The target is a Nif11-like leader peptide domain-containing protein from Bacteroidota: MDRNRYEGEEFNEFVKELIEYKRLNDSKEEGIAKLVVDKGFESLTEKQKFVFEKSISHYVYDECKRGGCEIPWSEMSAAEVNGNVCGWCQQLGRDDN

The starting design is a 63-residue minibinder: SEREEEIARLELRIARLRALMAELARRIEETEDEEERERFMAHYYRAERRLRRVIRKLEEALS

Modelled complex:
Amino acid sequence: MDRNRYEGEEFNEFVKELIEYKRLNDSKEEGIAKLVVDKGFESLTEKQKFVFEKSISHYVYDECKRGGCEIPWSEMSAAEVNGNVCGWCQQLGRDDN
Amino acid sequence: SEREEEIARLELRIARLRALMAELARRIEETEDEEERERFMAHYYRAERRLRRVIRKLEEALS
Repeated sequence: MDRNRYEGEEFNEFVKELIEYKRLNDSKEEGIAKLVVDKGFESLTEKQKFVFEKSISHYVYDECKRGGCEIPWSEMSAAEVNGNVCGWCQQLGRDDN
Repeated sequence: SEREEEIARLELRIARLRALMAELARRIEETEDEEERERFMAHYYRAERRLRRVIRKLEEALS
């Protein structure tokens, strides 16, 4: 995942959702995620950036498995359960049927 | 190596994006529904922007 994607309203909502639904494993990961929401990813030290990236790694996928396109933050949860395919590629597959 | 693995991953992604764009181009020509055509066009241009970025990353990995 390109670090320049760790910004914007959809990204912030994604991180808030991870915190709210207790998707992070410990208080360190949760504290860093809260700092990202409050002050942004670029406010982190390099060590904190690695902790953050590892902490979310199981919930993010940048590359659509069908077309290789970017998966938007708003679609990340749906894509995970649909084989890491973005919504538009999913729709494209349904149109074939 | 990590560099060689990254290059291979980027090349595979480029191939997928090119195939997707070719499929979308056919659908843009074939669909008669204007709203559906606009959706295919939006998908095509989003894939093109991503392709340009992936190509730049491949060039950086090779340099």

Two binder helices lie across the site. The target offers a loop from Asp62 to Pro72, where acidic side chains flank the accessible backbone of Gly67 and Gly68, and a helix whose nonpolar Trp88, Cys89 and Leu92 lead into Asp95 and Asp96. Every structure and binding effect described here is computed, not measured. Each round alters the template, the best design so far.

## Round 1: positions 27 and 53

According to the prediction, the variant with p.Arg27Tyr and p.Arg53Tyr binds worse than the template. The arginines form salt bridges with target Asp96 and Asp2, respectively, and the variant cannot be placed reliably. Lost charge pairing is a plausible cause, though neither swap is tested alone.

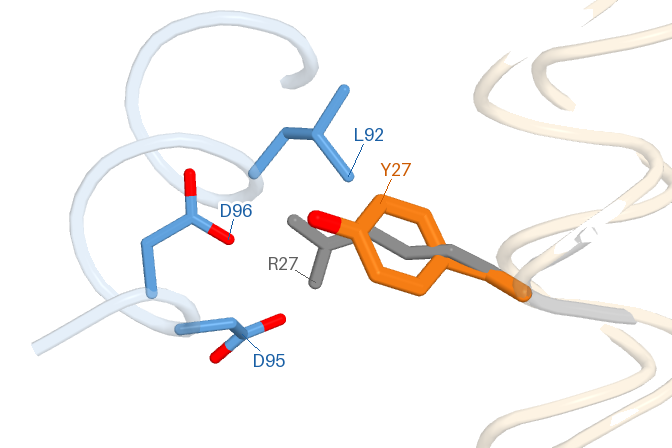
The p.Arg27Tyr swap, overlaid on the template's pose, shows the old side chain in gray, the new in orange, and target Leu92, Asp95 and Asp96 in blue. In every panel, a dashed line is a polar contact in that particular model; only those that persist from model to model count as bonds in the text.

## Round 2: position 50

The p.Arg50Ser variant's predicted affinity rises above the template's. Arginine pairs with target Asp2 and Glu70, whereas serine rests against Cys69 and hydrogen-bonds to the Glu70 backbone. Binder Arg46 gains contacts with target Cys69 and Glu75, and binder Arg39 with target Trp88. Removing the long side chain may let the helix settle better against the loop. This variant becomes the template.

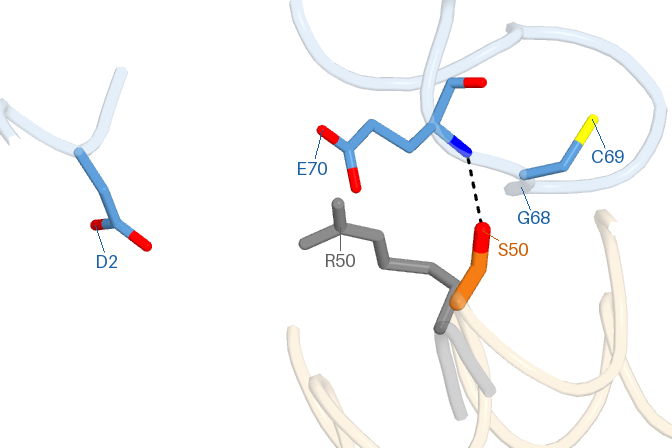
The p.Arg50Ser swap beside target Asp2, Cys69 and Glu70.

## Round 3: position 23

Following p.Glu23Gly, computed binding is essentially unaltered. Glutamate touches target Leu92 but lies near the like-charged Asp96, while glycine makes no lasting contact. Lost packing and relieved repulsion may cancel. The template keeps Glu23.

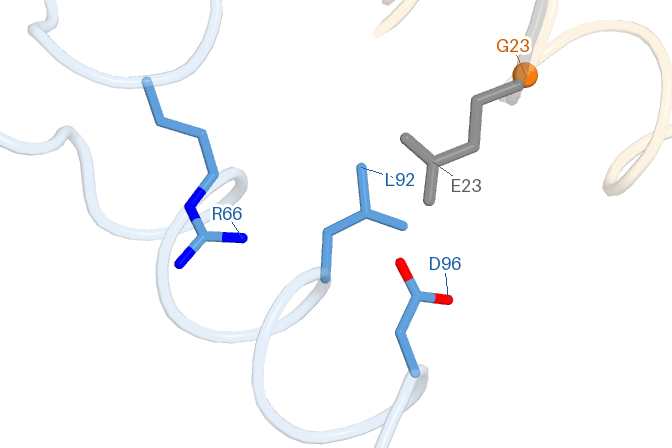
The p.Glu23Gly swap beside target Arg66, Leu92 and Asp96.

## Round 4: positions 20 and 57

Given p.Leu20Val and p.Lys57Arg, modelled binding drops. Leucine spans target Gly67 and Cys89, but the shorter valine reaches only Gly67. Lysine's salt bridge to target Asp2 gives way to a glancing contact with Asp62. Either loss could matter, and neither swap is kept.

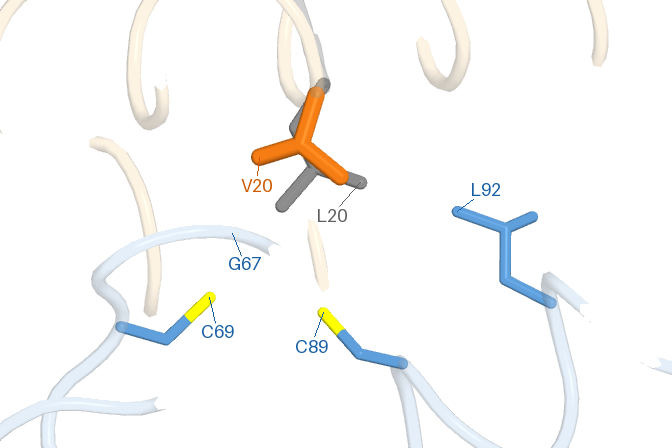
The p.Leu20Val swap near target Gly67 and Cys89.

## Round 5: positions 16 and 43

The variant with p.Arg16His and p.His43Val is predicted to bind far worse than the template. Binder Arg16 pairs with target Glu63, and binder His43 lies against target Trp88 and Cys89. With both replaced, no dependable pose emerges, perhaps because the hold on loop and helix weakens at once.

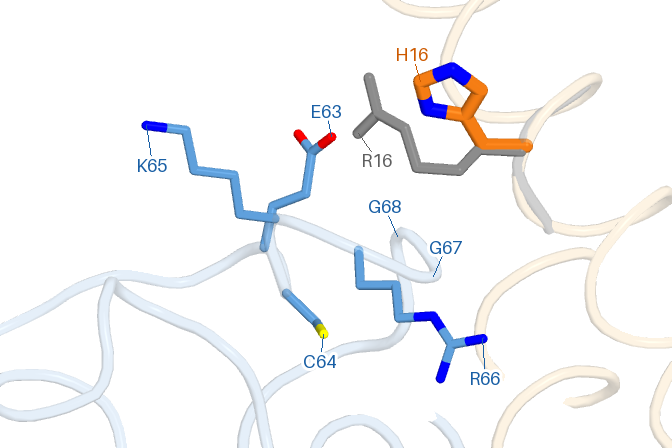
The p.Arg16His swap, overlaid on the template's pose, along target Glu63 to Gly68.

## Round 6: positions 24 and 46

With p.Leu24Val and p.Arg46Ile, expected affinity sinks below the template's. Valine only grazes target Leu92, which leucine meets fully. Arginine lies along target Cys69, Pro72 and Trp88 and pairs with Glu75, whereas isoleucine merely brushes Cys69, Glu70 and Trp88. Both replacements appear to lack reach.

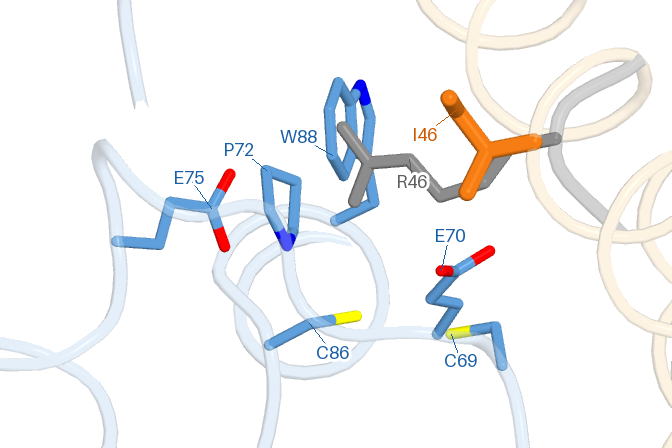
The p.Arg46Ile swap among target Cys69, Pro72, Glu75 and Trp88.

## Round 7: position 46

Following p.Arg46Leu, predicted binding is reduced. Leucine keeps the contact with target Cys69 but loses Pro72, Trp88 and the Glu75 salt bridge. Binder Arg39 also parts from target Asp95. This single swap suggests that arginine serves twice here, packing with its long stem and pairing with its charged tip.

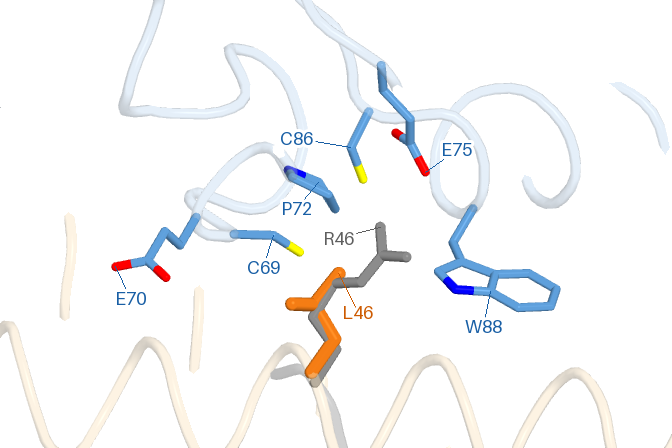
The p.Arg46Leu swap among target Cys69, Pro72, Glu75 and Trp88.

## Round 8: position 50

Given p.Ser50Ile, modelled binding stays about level. Isoleucine gives up serine's hydrogen bond but fits against target Cys69 and Glu70, while binder Arg46 bonds to that glutamate's backbone. Serine's hydroxyl thus seems dispensable, and its earlier benefit may come mostly from removing arginine. The template retains Ser50.

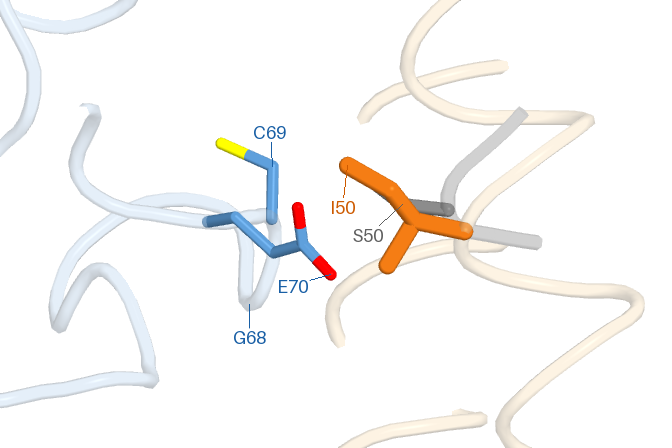
The p.Ser50Ile swap beside target Gly68, Cys69 and Glu70.

## Round 9: positions 13 and 53

According to the prediction, the variant with p.Arg13Met and p.Arg53Met binds far worse than the template. Binder Arg13 pairs with target Glu63 and hydrogen-bonds to the Gly68 backbone, while binder Arg53 now pairs with target Glu70. The variant's placement is uncertain. Methionine offers length without charge, so this acidic loop probably needs a cation at one or both positions.

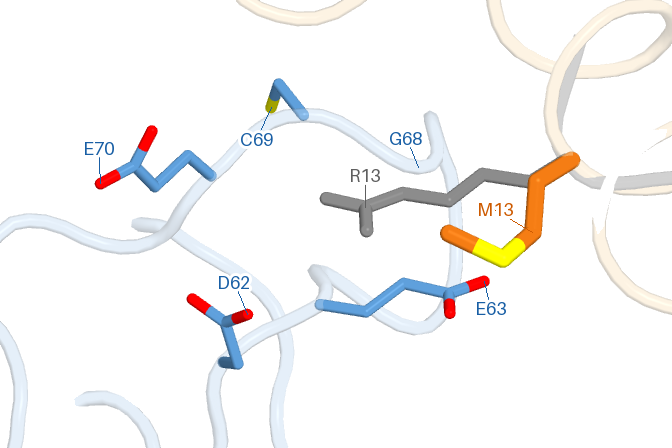
The p.Arg13Met swap, overlaid on the template's pose, near target Asp62, Glu63 and Gly68.

## Round 10: position 40

The p.Phe40Trp variant's computed affinity falls below the template's. Either ring covers target Leu92, but with tryptophan, binder Arg39 loses target Trp88 and Asp95, and binder Arg46 loses target Cys69. The larger indole seems to disturb its neighbours while adding nothing.

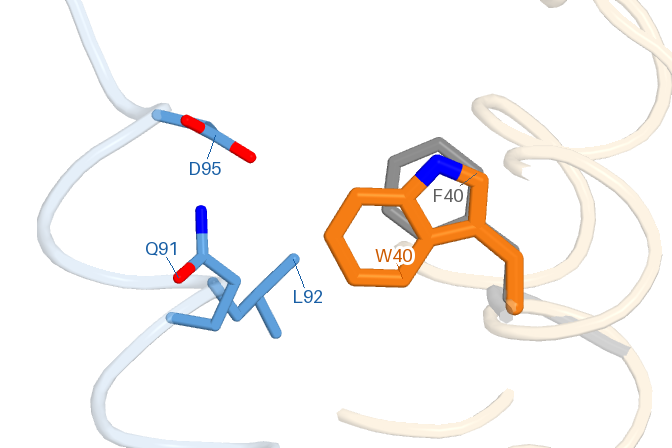
The p.Phe40Trp swap facing target Gln91, Leu92 and Asp95.

## Round 11: position 43

Following p.His43Met, predicted binding is greatly reduced. Histidine sits against target Trp88 and Cys89, and the methionine variant finds no convincing pose. A flexible chain apparently cannot replace this compact, polar ring. Losing histidine may also account for round 5, although the second swap there leaves doubt.

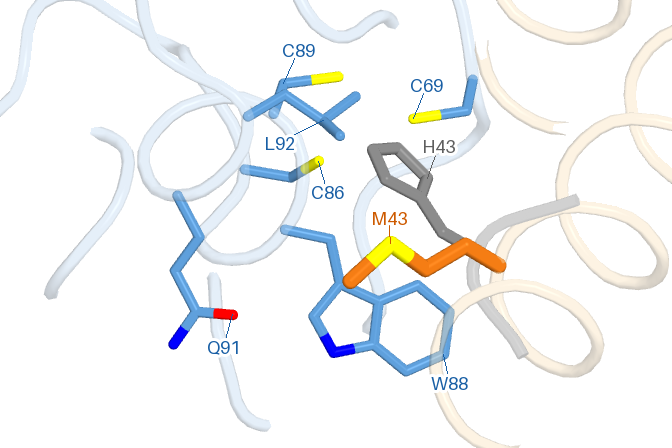
The p.His43Met swap with target Trp88, Cys89 and Leu92.

## Round 12: positions 39 and 50

Given p.Arg39Gly and p.Ser50Asn, expected binding drops. Glycine forfeits arginine's packing against target Trp88 and Gln91 and its salt bridge to Asp95. Asparagine preserves serine's contacts, which casts suspicion on glycine without isolating it. Binder Arg13 and Arg46 also lose salt bridges.

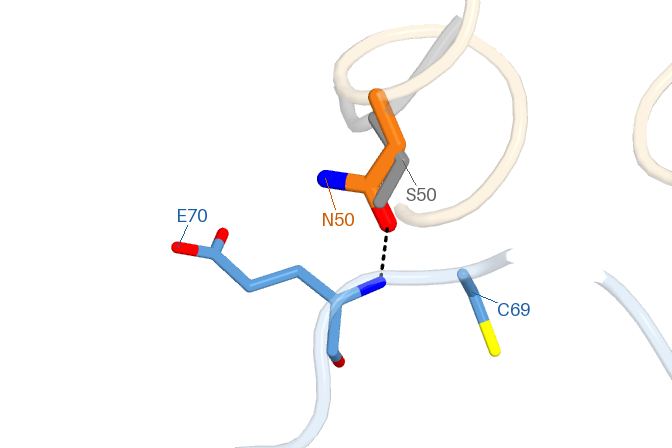
The p.Ser50Asn swap beside target Cys69 and Glu70.

## Round 13: positions 16 and 40

The variant with p.Arg16Lys and p.Phe40Tyr is predicted to bind better than the template. Lysine keeps the salt bridge to target Glu63, adding a hydrogen bond to the Lys65 backbone and contact with Gly68. Tyrosine still covers target Leu92, and its hydroxyl bonds to Asp95. Both conservative swaps add contacts without surrendering any, so either may help. Both enter the template.

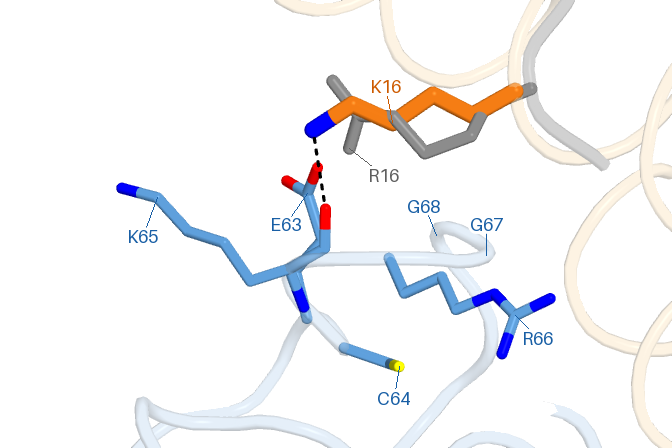
The p.Arg16Lys swap near target Glu63, Lys65 and Gly68.

## Round 14: position 43

The p.His43Phe variant's modelled affinity sinks below the template's. Phenylalanine retains target Trp88 and Cys89 and adds Leu92, yet binder Arg39 loses target Gln91 and binder Arg46 loses target Cys69. Histidine's smaller size or polarity may suit this spot better than extra nonpolar surface.

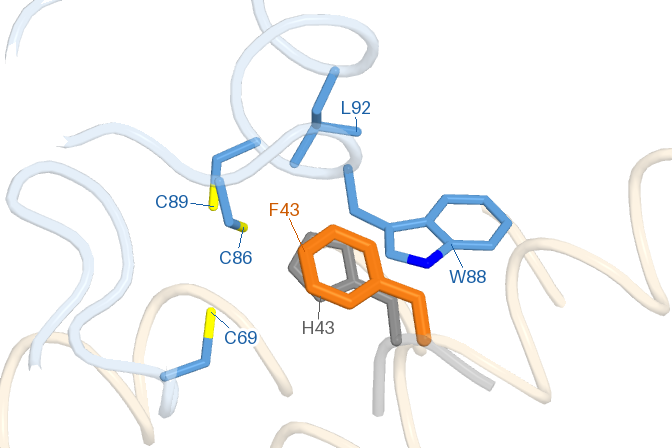
The p.His43Phe swap facing target Trp88, Cys89 and Leu92.

## Round 15: positions 39 and 50

Following p.Arg39Gly and p.Ser50Asn on the newer template, computed binding is reduced. Glycine again abandons target Trp88, Gln91 and Asp95, while asparagine maintains the bond to the target's Glu70 backbone. Binder Lys16 and Tyr40 apparently cannot offset the cost of this pair.

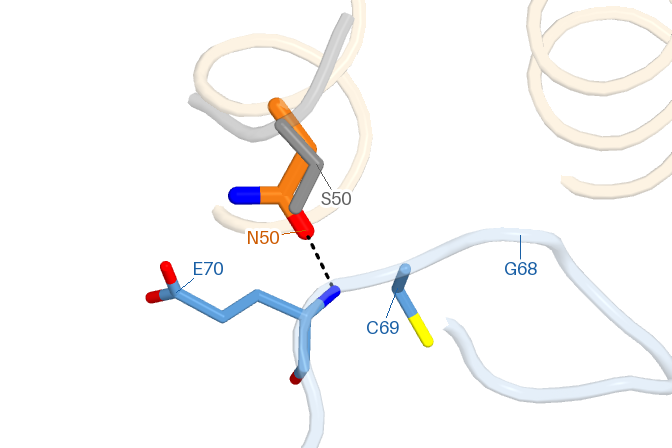
The p.Ser50Asn swap beside target Gly68, Cys69 and Glu70.

## Round 16: positions 36 and 53

Given p.Glu36Leu and p.Arg53Lys, predicted binding rises. Glutamate holds a negative charge near target Asp95, which the neutral leucine only skims. Lysine preserves arginine's salt bridge to target Glu70. Relief of repulsion is a reasonable explanation, although the two effects are not separated. Both swaps are carried forward.

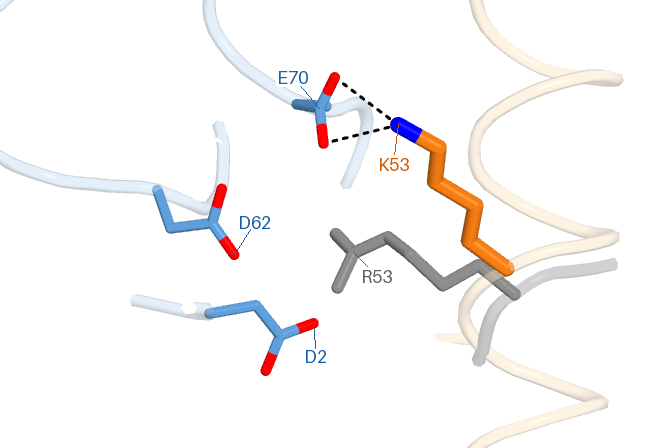
The p.Arg53Lys swap among target Asp2, Asp62 and Glu70.

## Round 17: positions 43 and 50

According to the prediction, the variant with p.His43Phe and p.Ser50Asn binds worse than the template. Histidine here touches target Trp88, Cys89 and Leu92, and phenylalanine only the first two. Asparagine keeps serine's contacts, while binder Arg39 again loses target Gln91. Round 14 points to phenylalanine as a likely contributor.

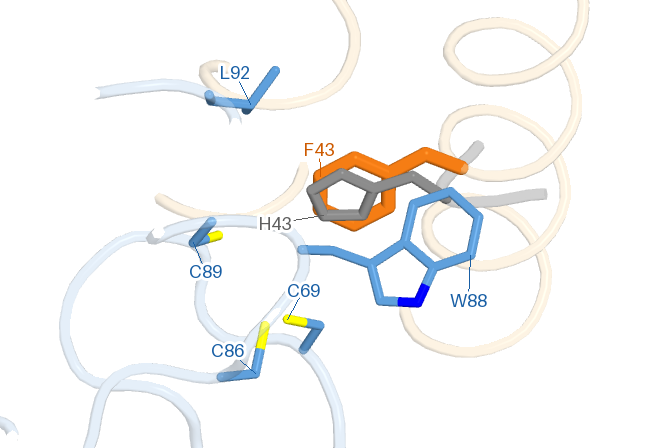
The p.His43Phe swap near target Trp88, Cys89 and Leu92.

## What the target wants

The best design comes from round 16 and is predicted to bind far better than the start. It carries p.Arg16Lys, p.Glu36Leu, p.Phe40Tyr, p.Arg50Ser and p.Arg53Lys: SEREEEIARLELRIAKLRALMAELARRIEETEDEELRERYMAHYYRAERSLRKVIRKLEEALS

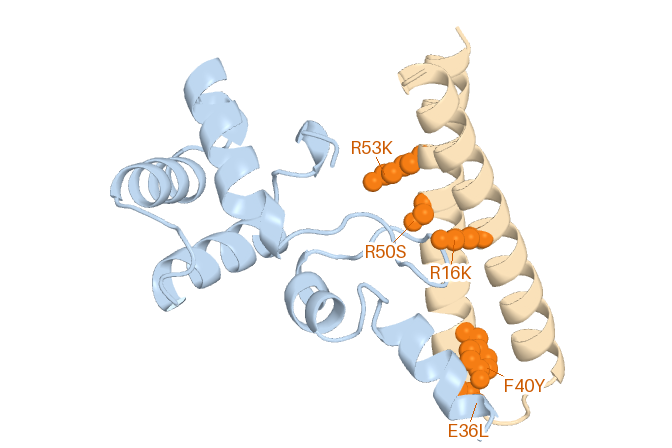
The final complex shows the target in pale blue and the binder in pale orange, with side chains that differ from the start as orange spheres.

The predictions favor a nonpolar centre bordered by positive charge. Binder Arg13, Lys16 and Lys53 meet Asp62, Glu63 and Glu70 of the target loop, and binder Lys57 meets target Asp2. Binder Arg39 and Arg46 both lean on target Trp88 while pairing with Asp95 and Glu75, respectively. Of these six positions, only 46 is tested alone.

At the centre, the modelled binder does best with histidine at 43, leucines at 20 and 24, and tyrosine at 40. Serine or isoleucine is preferred to arginine at 50, a neutral residue appears to suit 36, and the side chain at 23 seems expendable.

The predictions argue against replacing binder His43, enlarging position 40 to tryptophan, shortening the central leucines, or neutralizing the cations that face the target's acids in the final complex.